Student: The target is the protein component of ribonuclease P from Alphaproteobacteria: MPGRLPRLTRRGEFLKVAGRGRKAARPGLVLQALPQPAGGLRLGFTATKKIGNAVARNRAKRRLREAARLTLGEAPPAGWDLVLIARDGTGRRPWPALLGDLRGALRQAGVPEGAAEPGLPPGHAPESAREPRP

The starting design is a 67-residue minibinder: DSLYDIVKAQIETLESIVKNNPVSDEAKDLLEIIMAGFDMPGMESKKELRAFQKLIKRLIDLIKAQQ

Predicted structure:
């Protein structure tokens, strides 16, 4: 298995993304996305206390972590710091809807869901597959 | 800390303003982002509190521009 995706964990890092990044709000989350051209992908997760107690906040953050791993983990887009903010309904949003919210937020923010597949060659066919004309 | 208390009071005031006035979705979203950062666990450094002040100023300017 590939290793865990790198995390943003410090408040200062979250605040840099908040100050400089593009924002996309959906019913199940708020996404903040900051281009980091020389870097890989780093993910941060947070929630307001308005969601509820620590159990409710941790459940909502856990759901966002899993959604991000399923959506981005196989082919993580390089050059992004992303912050995912849990909202009031994140913990109870139906799973397909939460995944759709994340995908929609990524599109809105201009974040590709994965790298282009490597090995899709521009010239795809070998010469033996062509019928040249005289 | 007095800087912490200032930032906390500003966030609370802005929350009340946004709750009680018609403001853009952009202003509502920025407040939500500020609060989510402020609610993170751990002690705030002076550098972090000054970063909150920059975001707070942006929110104030955004609200004023919509008046």
């Amino acid at each position: 298995m590939p290793g865990r995706l790198p995390r943003l964990t410090r408040r200062g890092e979250f605040l840099k993304v908040a100050g400089r990044g593009r924002k996309a709000a959906r019913p199940g989350l708020v996404l903040q996305a900051l281009p980091q051209p020389a870097g890989g992908l780093r993910l941060g997760f947070t929630a307001t206390k308005k969601i509820g107690n620590a159990v409710a906040r941790n459940r909502a953050k856990r759901r966002l972590r899993e959604a991000a791993r399923l959506t981005l983990g196989e082919a993580p887009p390089a050059g992004w710091d992303l912050v995912l903010i849990a909202r009031d309904g994140t913990g109870r949003r139906p799973w397909p809807a939460l995944l759709g919210d994340l995908r929609g937020a990524l599109r809105q923010a201009g974040v590709p869901e994965g790298a282009a597949e490597p090995g899709l060659p521009p010239g795809h066919a070998p010469e033996s597959a062509r019928e040249p004309r005289p | 800390d007095s800087l912490y208390d200032i930032v906390k009071a500003q966030i609370e005031t802005l929350e009340s303003i946004v709750k009680n006035n018609p403001v853009s979705d952009e202003a509502k979203d920025l407040l939500e982002i500020i609060m989510a950062g402020f609610d993170m666990p751990g002690m705030e450094s002076k550098k972090e509190l000054r970063a909150f002040q920059k975001l707070i100023k942006r929110l104030i300017d955004l609200i004023k521009a919509q008046q």

How does it sit on the target?

Tutor: The structures and binding outcomes we discuss are all computed predictions, not measurements. The binder's second helix lies across the target's strands, with I33 against target K23, V30, Q32 and I85. The following loop gathers around target R11, and helix 3 rests along the target helix bearing L15 and A18. From helix 1, E15 forms a salt bridge to target K50.

Student: Consider F52M, in helix 3, where the phenylalanine touches target R11 and L15. Does it raise, lower or preserve predicted binding?

Tutor: It preserves it. Methionine keeps the L15 contact and gives up R11, so the ring seems dispensable. The starting design remains the parent, meaning the best design so far, on which each mutant is built.

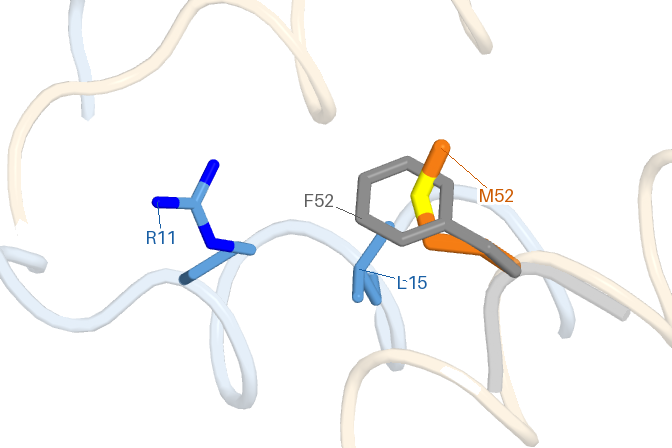
F52M, with the old side chain in gray, the new one in orange, and target R11 and L15 in blue. Throughout, dashed lines are the polar contacts of just the one model drawn; a bond that most other predictions lack is treated as absent in the text.

Student: E26, in helix 2, has no lasting contact with the target. Rate E26D: helps, hurts or neutral?

Tutor: It helps predicted binding. D26 forms a salt bridge with target K23, and binder D29 now pairs with that lysine too. The charge is unchanged, so the shorter side chain probably positions it better. This mutant becomes the parent.

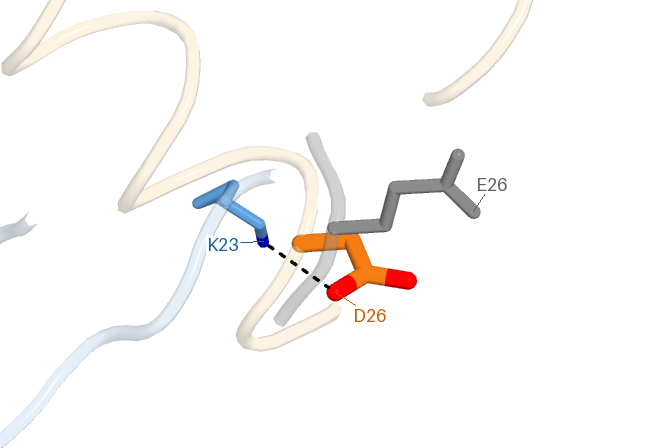
E26D beside target K23.

Student: D29, in helix 2, lies against target K23 and makes salt bridges to it and R87. Should I prioritize D29Y when choosing which binders to make?

Tutor: No, deprioritize it; predicted binding falls. Tyrosine trades those contacts for one with target A25, and binder D26 loses its bridge to K23 as well. The bulky ring may disturb that neighboring pair.

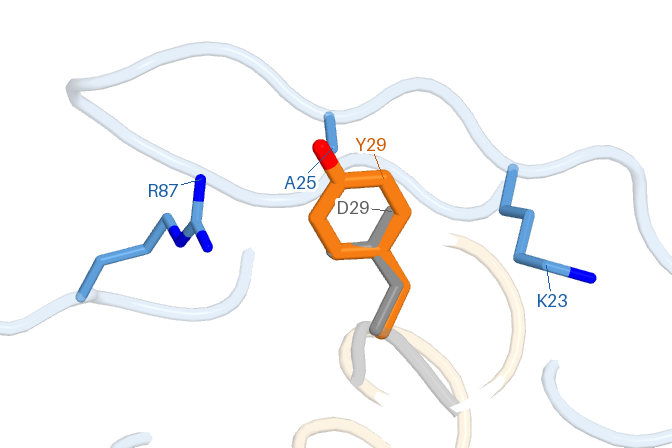
D29Y with target K23, A25 and R87.

Student: A36, in helix 2, touches target I85 and hydrogen-bonds through its backbone to target T46. If I drop A36W from the panel, do I miss a better binder?

Tutor: No, drop it; predicted binding declines sharply. The mutant has no reliable placement on the target, so its contacts can't be read. Most likely the helix lies too close to the target here to fit a tryptophan.

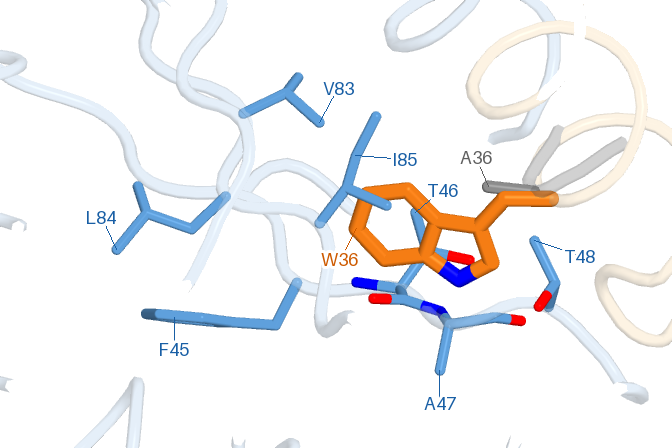
A36W laid onto the parent's pose, with target residues including T46, A47, T48 and I85.

Student: Consider E32L, in helix 2, where the glutamate forms a salt bridge with target R87. Does predicted binding rise, fall or hold?

Tutor: It rises. Leucine settles against target I85, while binder M35 gains a contact with target T48 and A36 loses its own with I85. Covering a hydrophobic strand residue plausibly pays more than the salt bridge does. The parent now carries E26D+E32L.

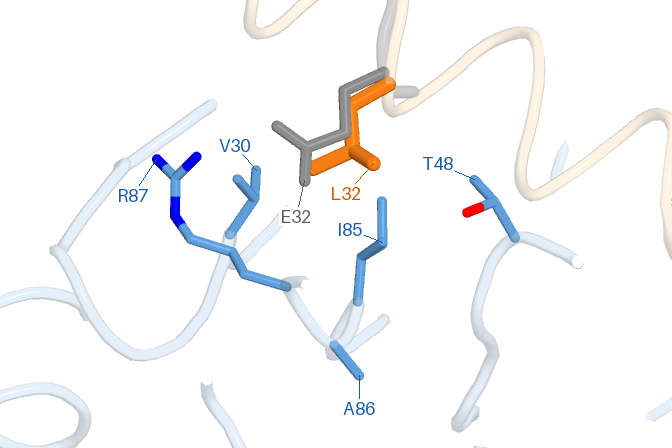
E32L among target V30, T48, I85, A86 and R87.

Student: G37, late in helix 2, makes a backbone hydrogen bond to target R11. Does G37I help, hurt or make no difference?

Tutor: It is predicted to help. Isoleucine keeps that bond and packs against target R11, F14 and L15. Binder A36 and D39 also gain contacts with target T48, and R58 with the backbone of target A18. The side chain probably fills space that glycine leaves empty, and may steady the helix. The parent becomes E26D+E32L+G37I.

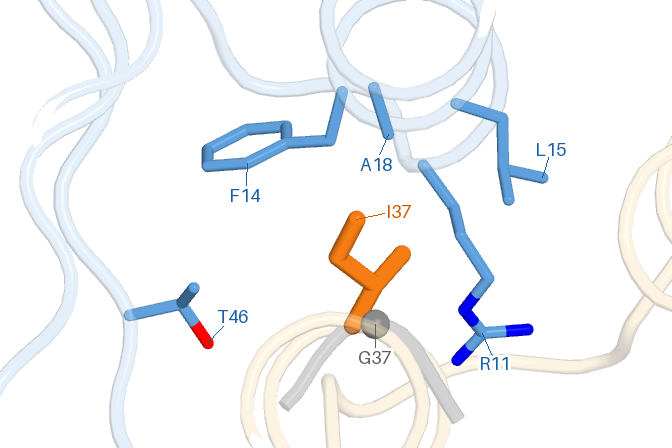
G37I among target R11, F14, L15, A18 and T46.

Student: D39, at the end of helix 2, rests on target T48 and K49, hydrogen-bonding to T48 and the K49 backbone. Should I prioritize D39E?

Tutor: No particular reason; predicted binding is about the same. Glutamate keeps the packing and the bond to K49 but loses the one to T48, which therefore seems to add little. The parent keeps D39.

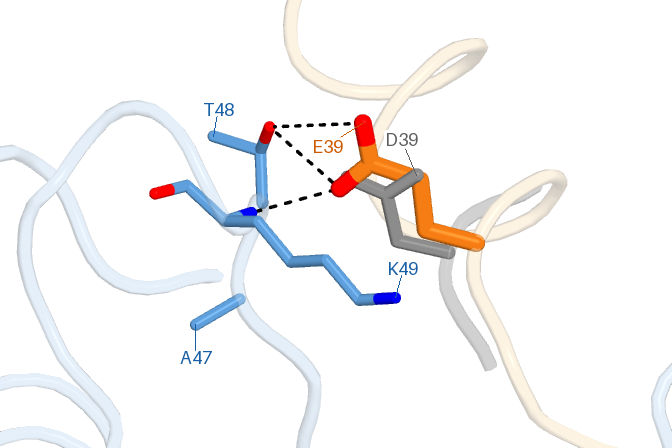
D39E with target A47, T48 and K49.

Student: R58, in helix 3, hydrogen-bonds to the backbone of target A18 and G19. Would leaving out R58V mean missing a better binder?

Tutor: No, it is expected to bind about as well. Valine makes no persistent contact with the target. Perhaps the arginine's bonds barely repay the cost of holding a long, flexible side chain still. R58 stays.

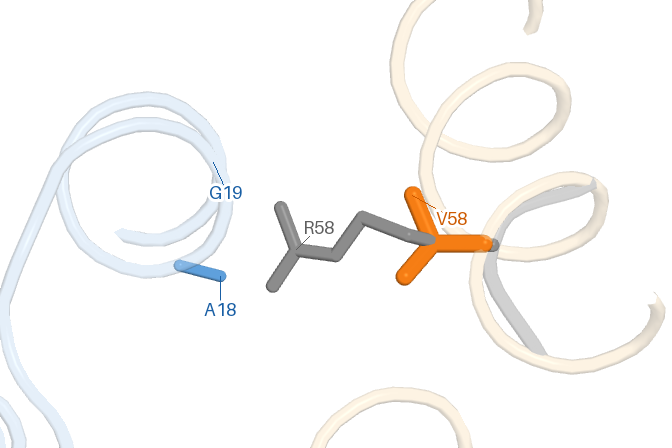
R58V near target A18 and G19.

Student: Consider D39Q, back at the aspartate on target T48 and K49. Does it raise, lower or preserve predicted binding?

Tutor: It preserves it. Glutamine touches both residues and bonds to the K49 backbone, though binder A36 loses touch with T48. Aspartate, glutamate and glutamine all serve, suggesting that a negative charge is optional here. The parent is unchanged.

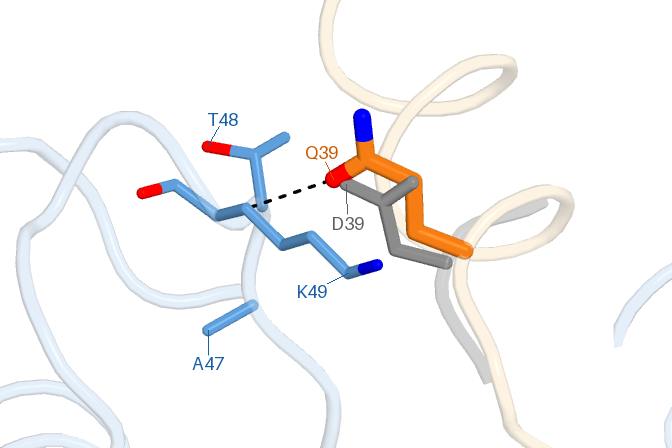
D39Q with target A47, T48 and K49.

Student: Rate D29Q, at the aspartate that pairs with target K23 and R87: helps, hurts or neutral?

Tutor: Neutral, by prediction, so D29 stays. Like tyrosine, glutamine gives up the salt bridges and touches target A25; binder A36 and D39 also lose some contact with target T48. But D26 keeps its bridge to K23. Although the parents differ, this suggests that tyrosine's penalty comes more from its bulk than from the missing charge.

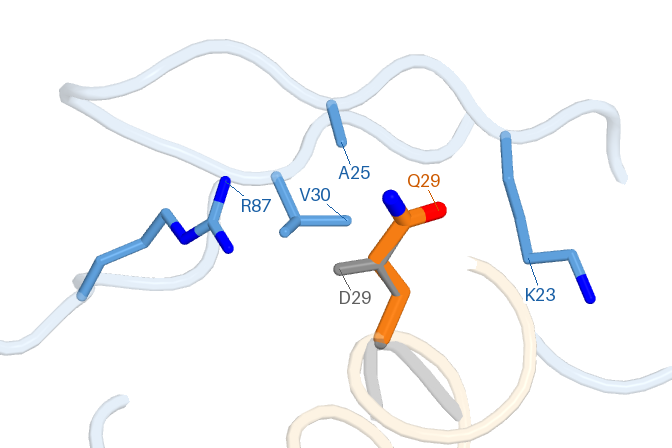
D29Q with target K23, A25, V30 and R87.

Student: M43, in the loop after helix 2, only grazes target R11. Does M43Y deserve priority?

Tutor: Not particularly; predicted binding hardly moves. Tyrosine also just brushes R11, so the ring apparently finds little to engage. The parent keeps its methionine.

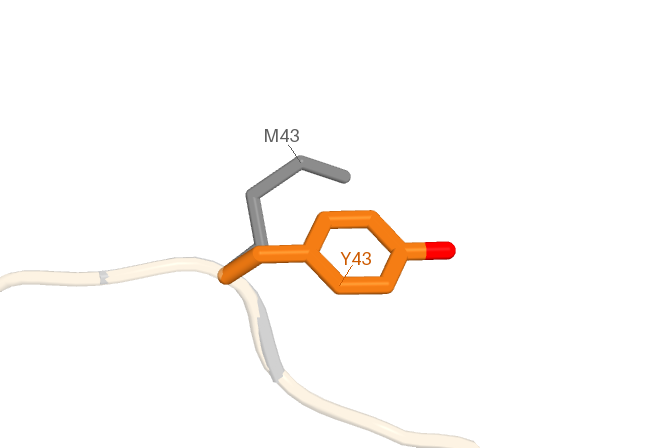
M43Y, with no target residue close enough to be drawn.

Student: M35, in helix 2, leans on target K50. If I skip M35V, am I missing a better binder?

Tutor: No, modelled binding is similar. Valine touches target T48 instead, while binder A36 loses its packing against target T46 and D39 its hydrogen bond to T48. These shifts may be too small to matter, and the edit isn't carried forward.

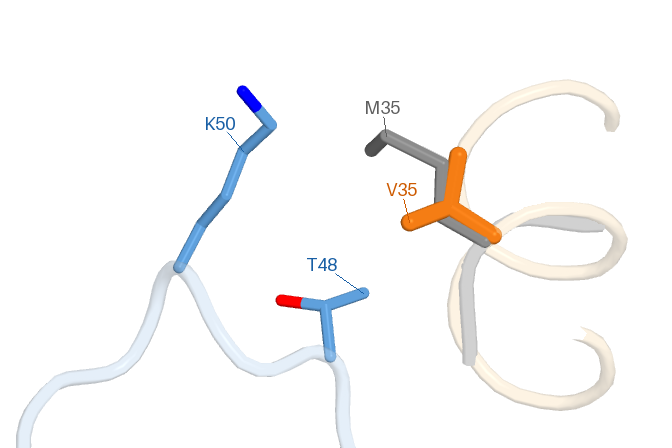
M35V with target T48 and K50.

Student: Consider K46E, at a lysine in the binder's helix 3 that has no regular partner on the target. Is predicted binding raised, lowered or preserved?

Tutor: Preserved. Glutamate finds no partner either. The target is rich in arginine and lysine, but reversing a charge outside the contact surface seems to gain nothing. The parent stands.

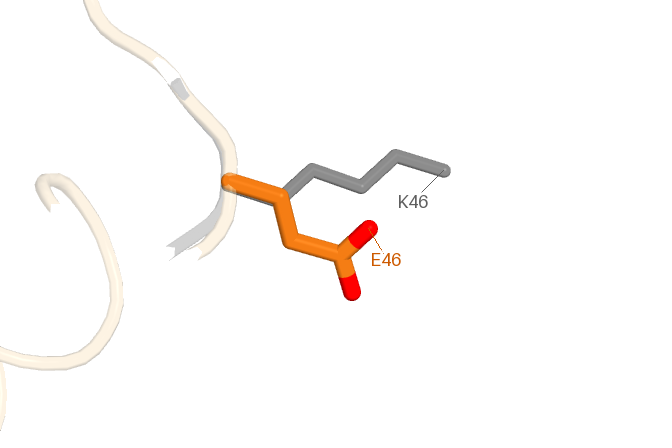
K46E, with no target residue near enough to show.

Student: I37 packs against target R11, F14 and L15, with its backbone bonded to R11. How do you rate I37L?

Tutor: Neutral in the predictions. Leucine keeps F14 and L15 but lets go of R11, and binder A36 stops packing against target T46. Both isomers cover F14 and L15, which is likely what counts at this position. Isoleucine stays.

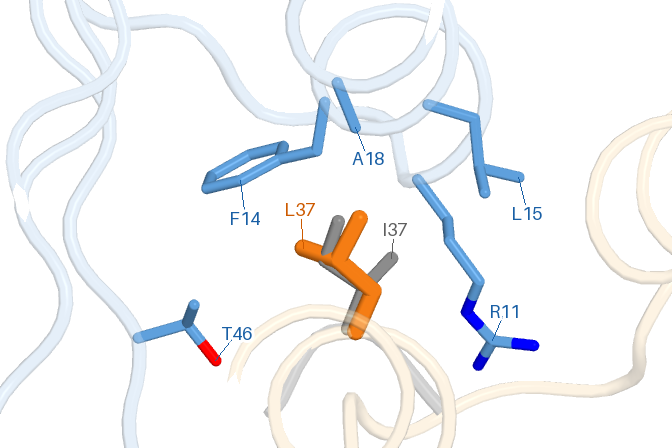
I37L among target R11, F14, L15, A18 and T46.

Student: Binder F52 still lies against target R11 and L15. Should I prioritize F52L?

Tutor: No particular reason; expected binding is level with the parent, which keeps F52. Leucine holds only L15, and binder I33 loses contact with target K23. As with methionine, a hydrophobic side chain that reaches L15 appears sufficient.

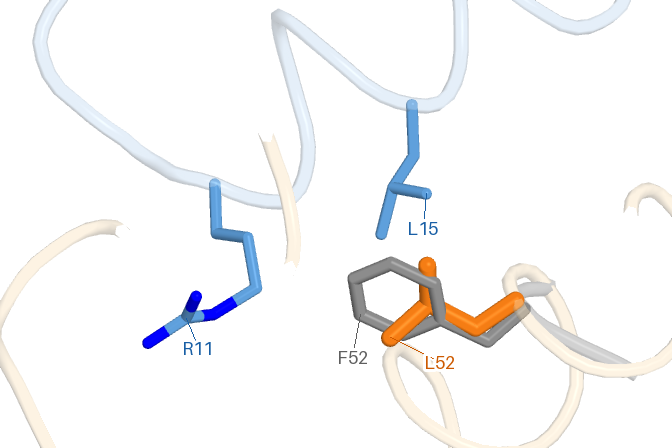
F52L with target R11 and L15.

Student: A36 now nestles against target T46, A47 and T48, with its backbone still bonded to T46. Would dropping A36L cost me a better binder?

Tutor: No, drop it; predicted binding declines. Leucine only skims those residues and I85, and the backbone bond is gone. The losses spread: binder E15 loses its bridge to target K50, L32 its contact with I85, and I33 its contact with K23. Together with tryptophan, this suggests that a large side chain here pushes the helix away.

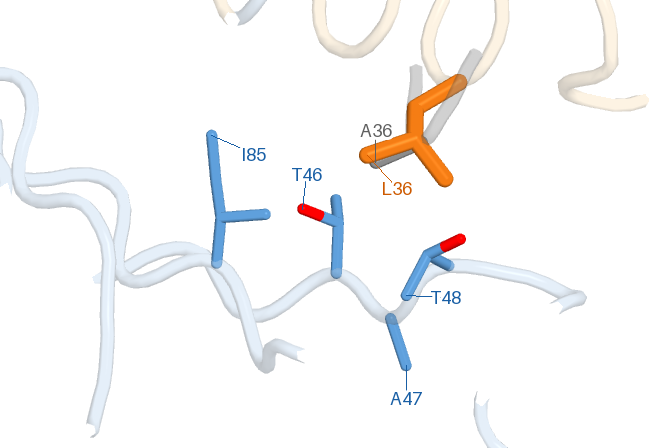
A36L with target T46, A47, T48 and I85.

Student: Binder K47, in helix 3, makes no sustained contact with the target. Rate K47E: helps, hurts or neutral?

Tutor: Neutral for predicted binding, so the lysine stays. Glutamate doesn't engage the target either. As at the neighboring position, an acid without a partner seems to offer little.

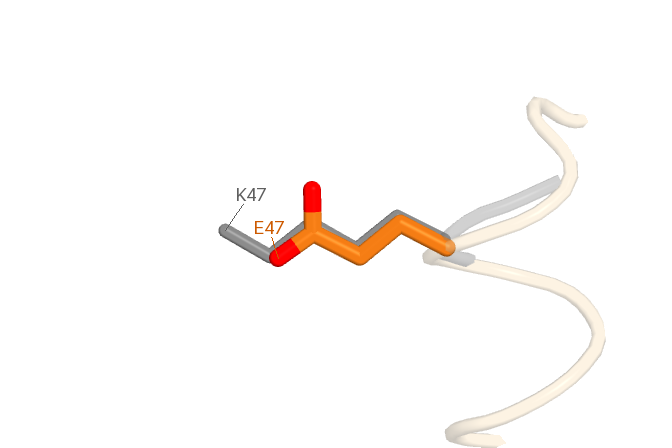
K47E, with no target residue close enough to appear.

Student: E44, in the binder's loop, lies against target R11 and forms a salt bridge with it. Does E44D help, hurt or do neither?

Tutor: Neither; computed binding is about the same. Aspartate keeps the bridge but not the packing. The backbones of binder I37, P41 and G42 lose their bonds to R11, while M40 gains a contact with target T46. The exact arrangement around R11 appears to have some give. E44 stays.

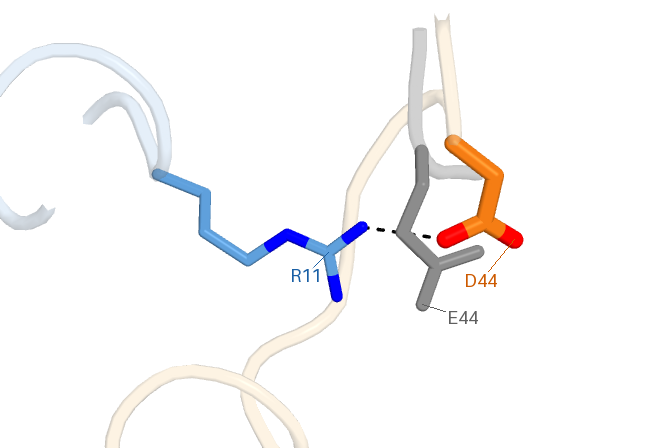
E44D beside target R11.

Student: Which design ranks highest overall?

Tutor: The one carrying E26D+E32L+G37I. It is predicted to bind far better than the starting design, with a confidently modelled interface: DSLYDIVKAQIETLESIVKNNPVSDDAKDLLLIIMAIFDMPGMESKKELRAFQKLIKRLIDLIKAQQ

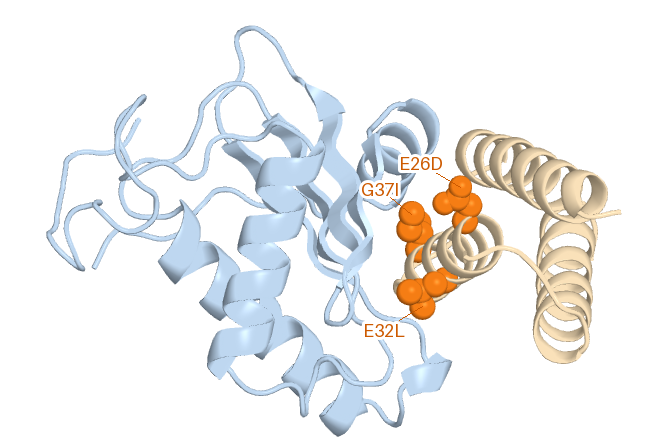
The whole final complex, with the target in pale blue, the binder in pale orange, and the side chains changed by E26D+E32L+G37I as orange spheres.

Student: So what does this target want from a binder?

Tutor: The predictions favor a closely seated helix 2 with a hydrophobic face: leucine at 32 against target I85, isoleucine at 33 across the strands, and isoleucine or leucine at 37 over target F14 and L15. Helix 3 adds cover for L15, with phenylalanine, methionine or leucine all acceptable at 52.

Around that core, they favor acids placed to meet particular basic residues, most clearly aspartate over glutamate at 26, facing target K23. Binder E15 pairs with target K50, while E48 and either acid at 44 pair with target R11. No mutant tests E15, I33 or E48, so their roles rest on modelled contacts alone. Position 39 takes aspartate, glutamate or glutamine, each able to accept a hydrogen bond from the target's K49 backbone.

The edits tried at binder positions 35, 43, 46, 47 and 58 make little predicted difference. What the predictions disfavor is tyrosine at 29 and, above all, bulk at 36, where a small alanine appears to let the helix lie close against the target.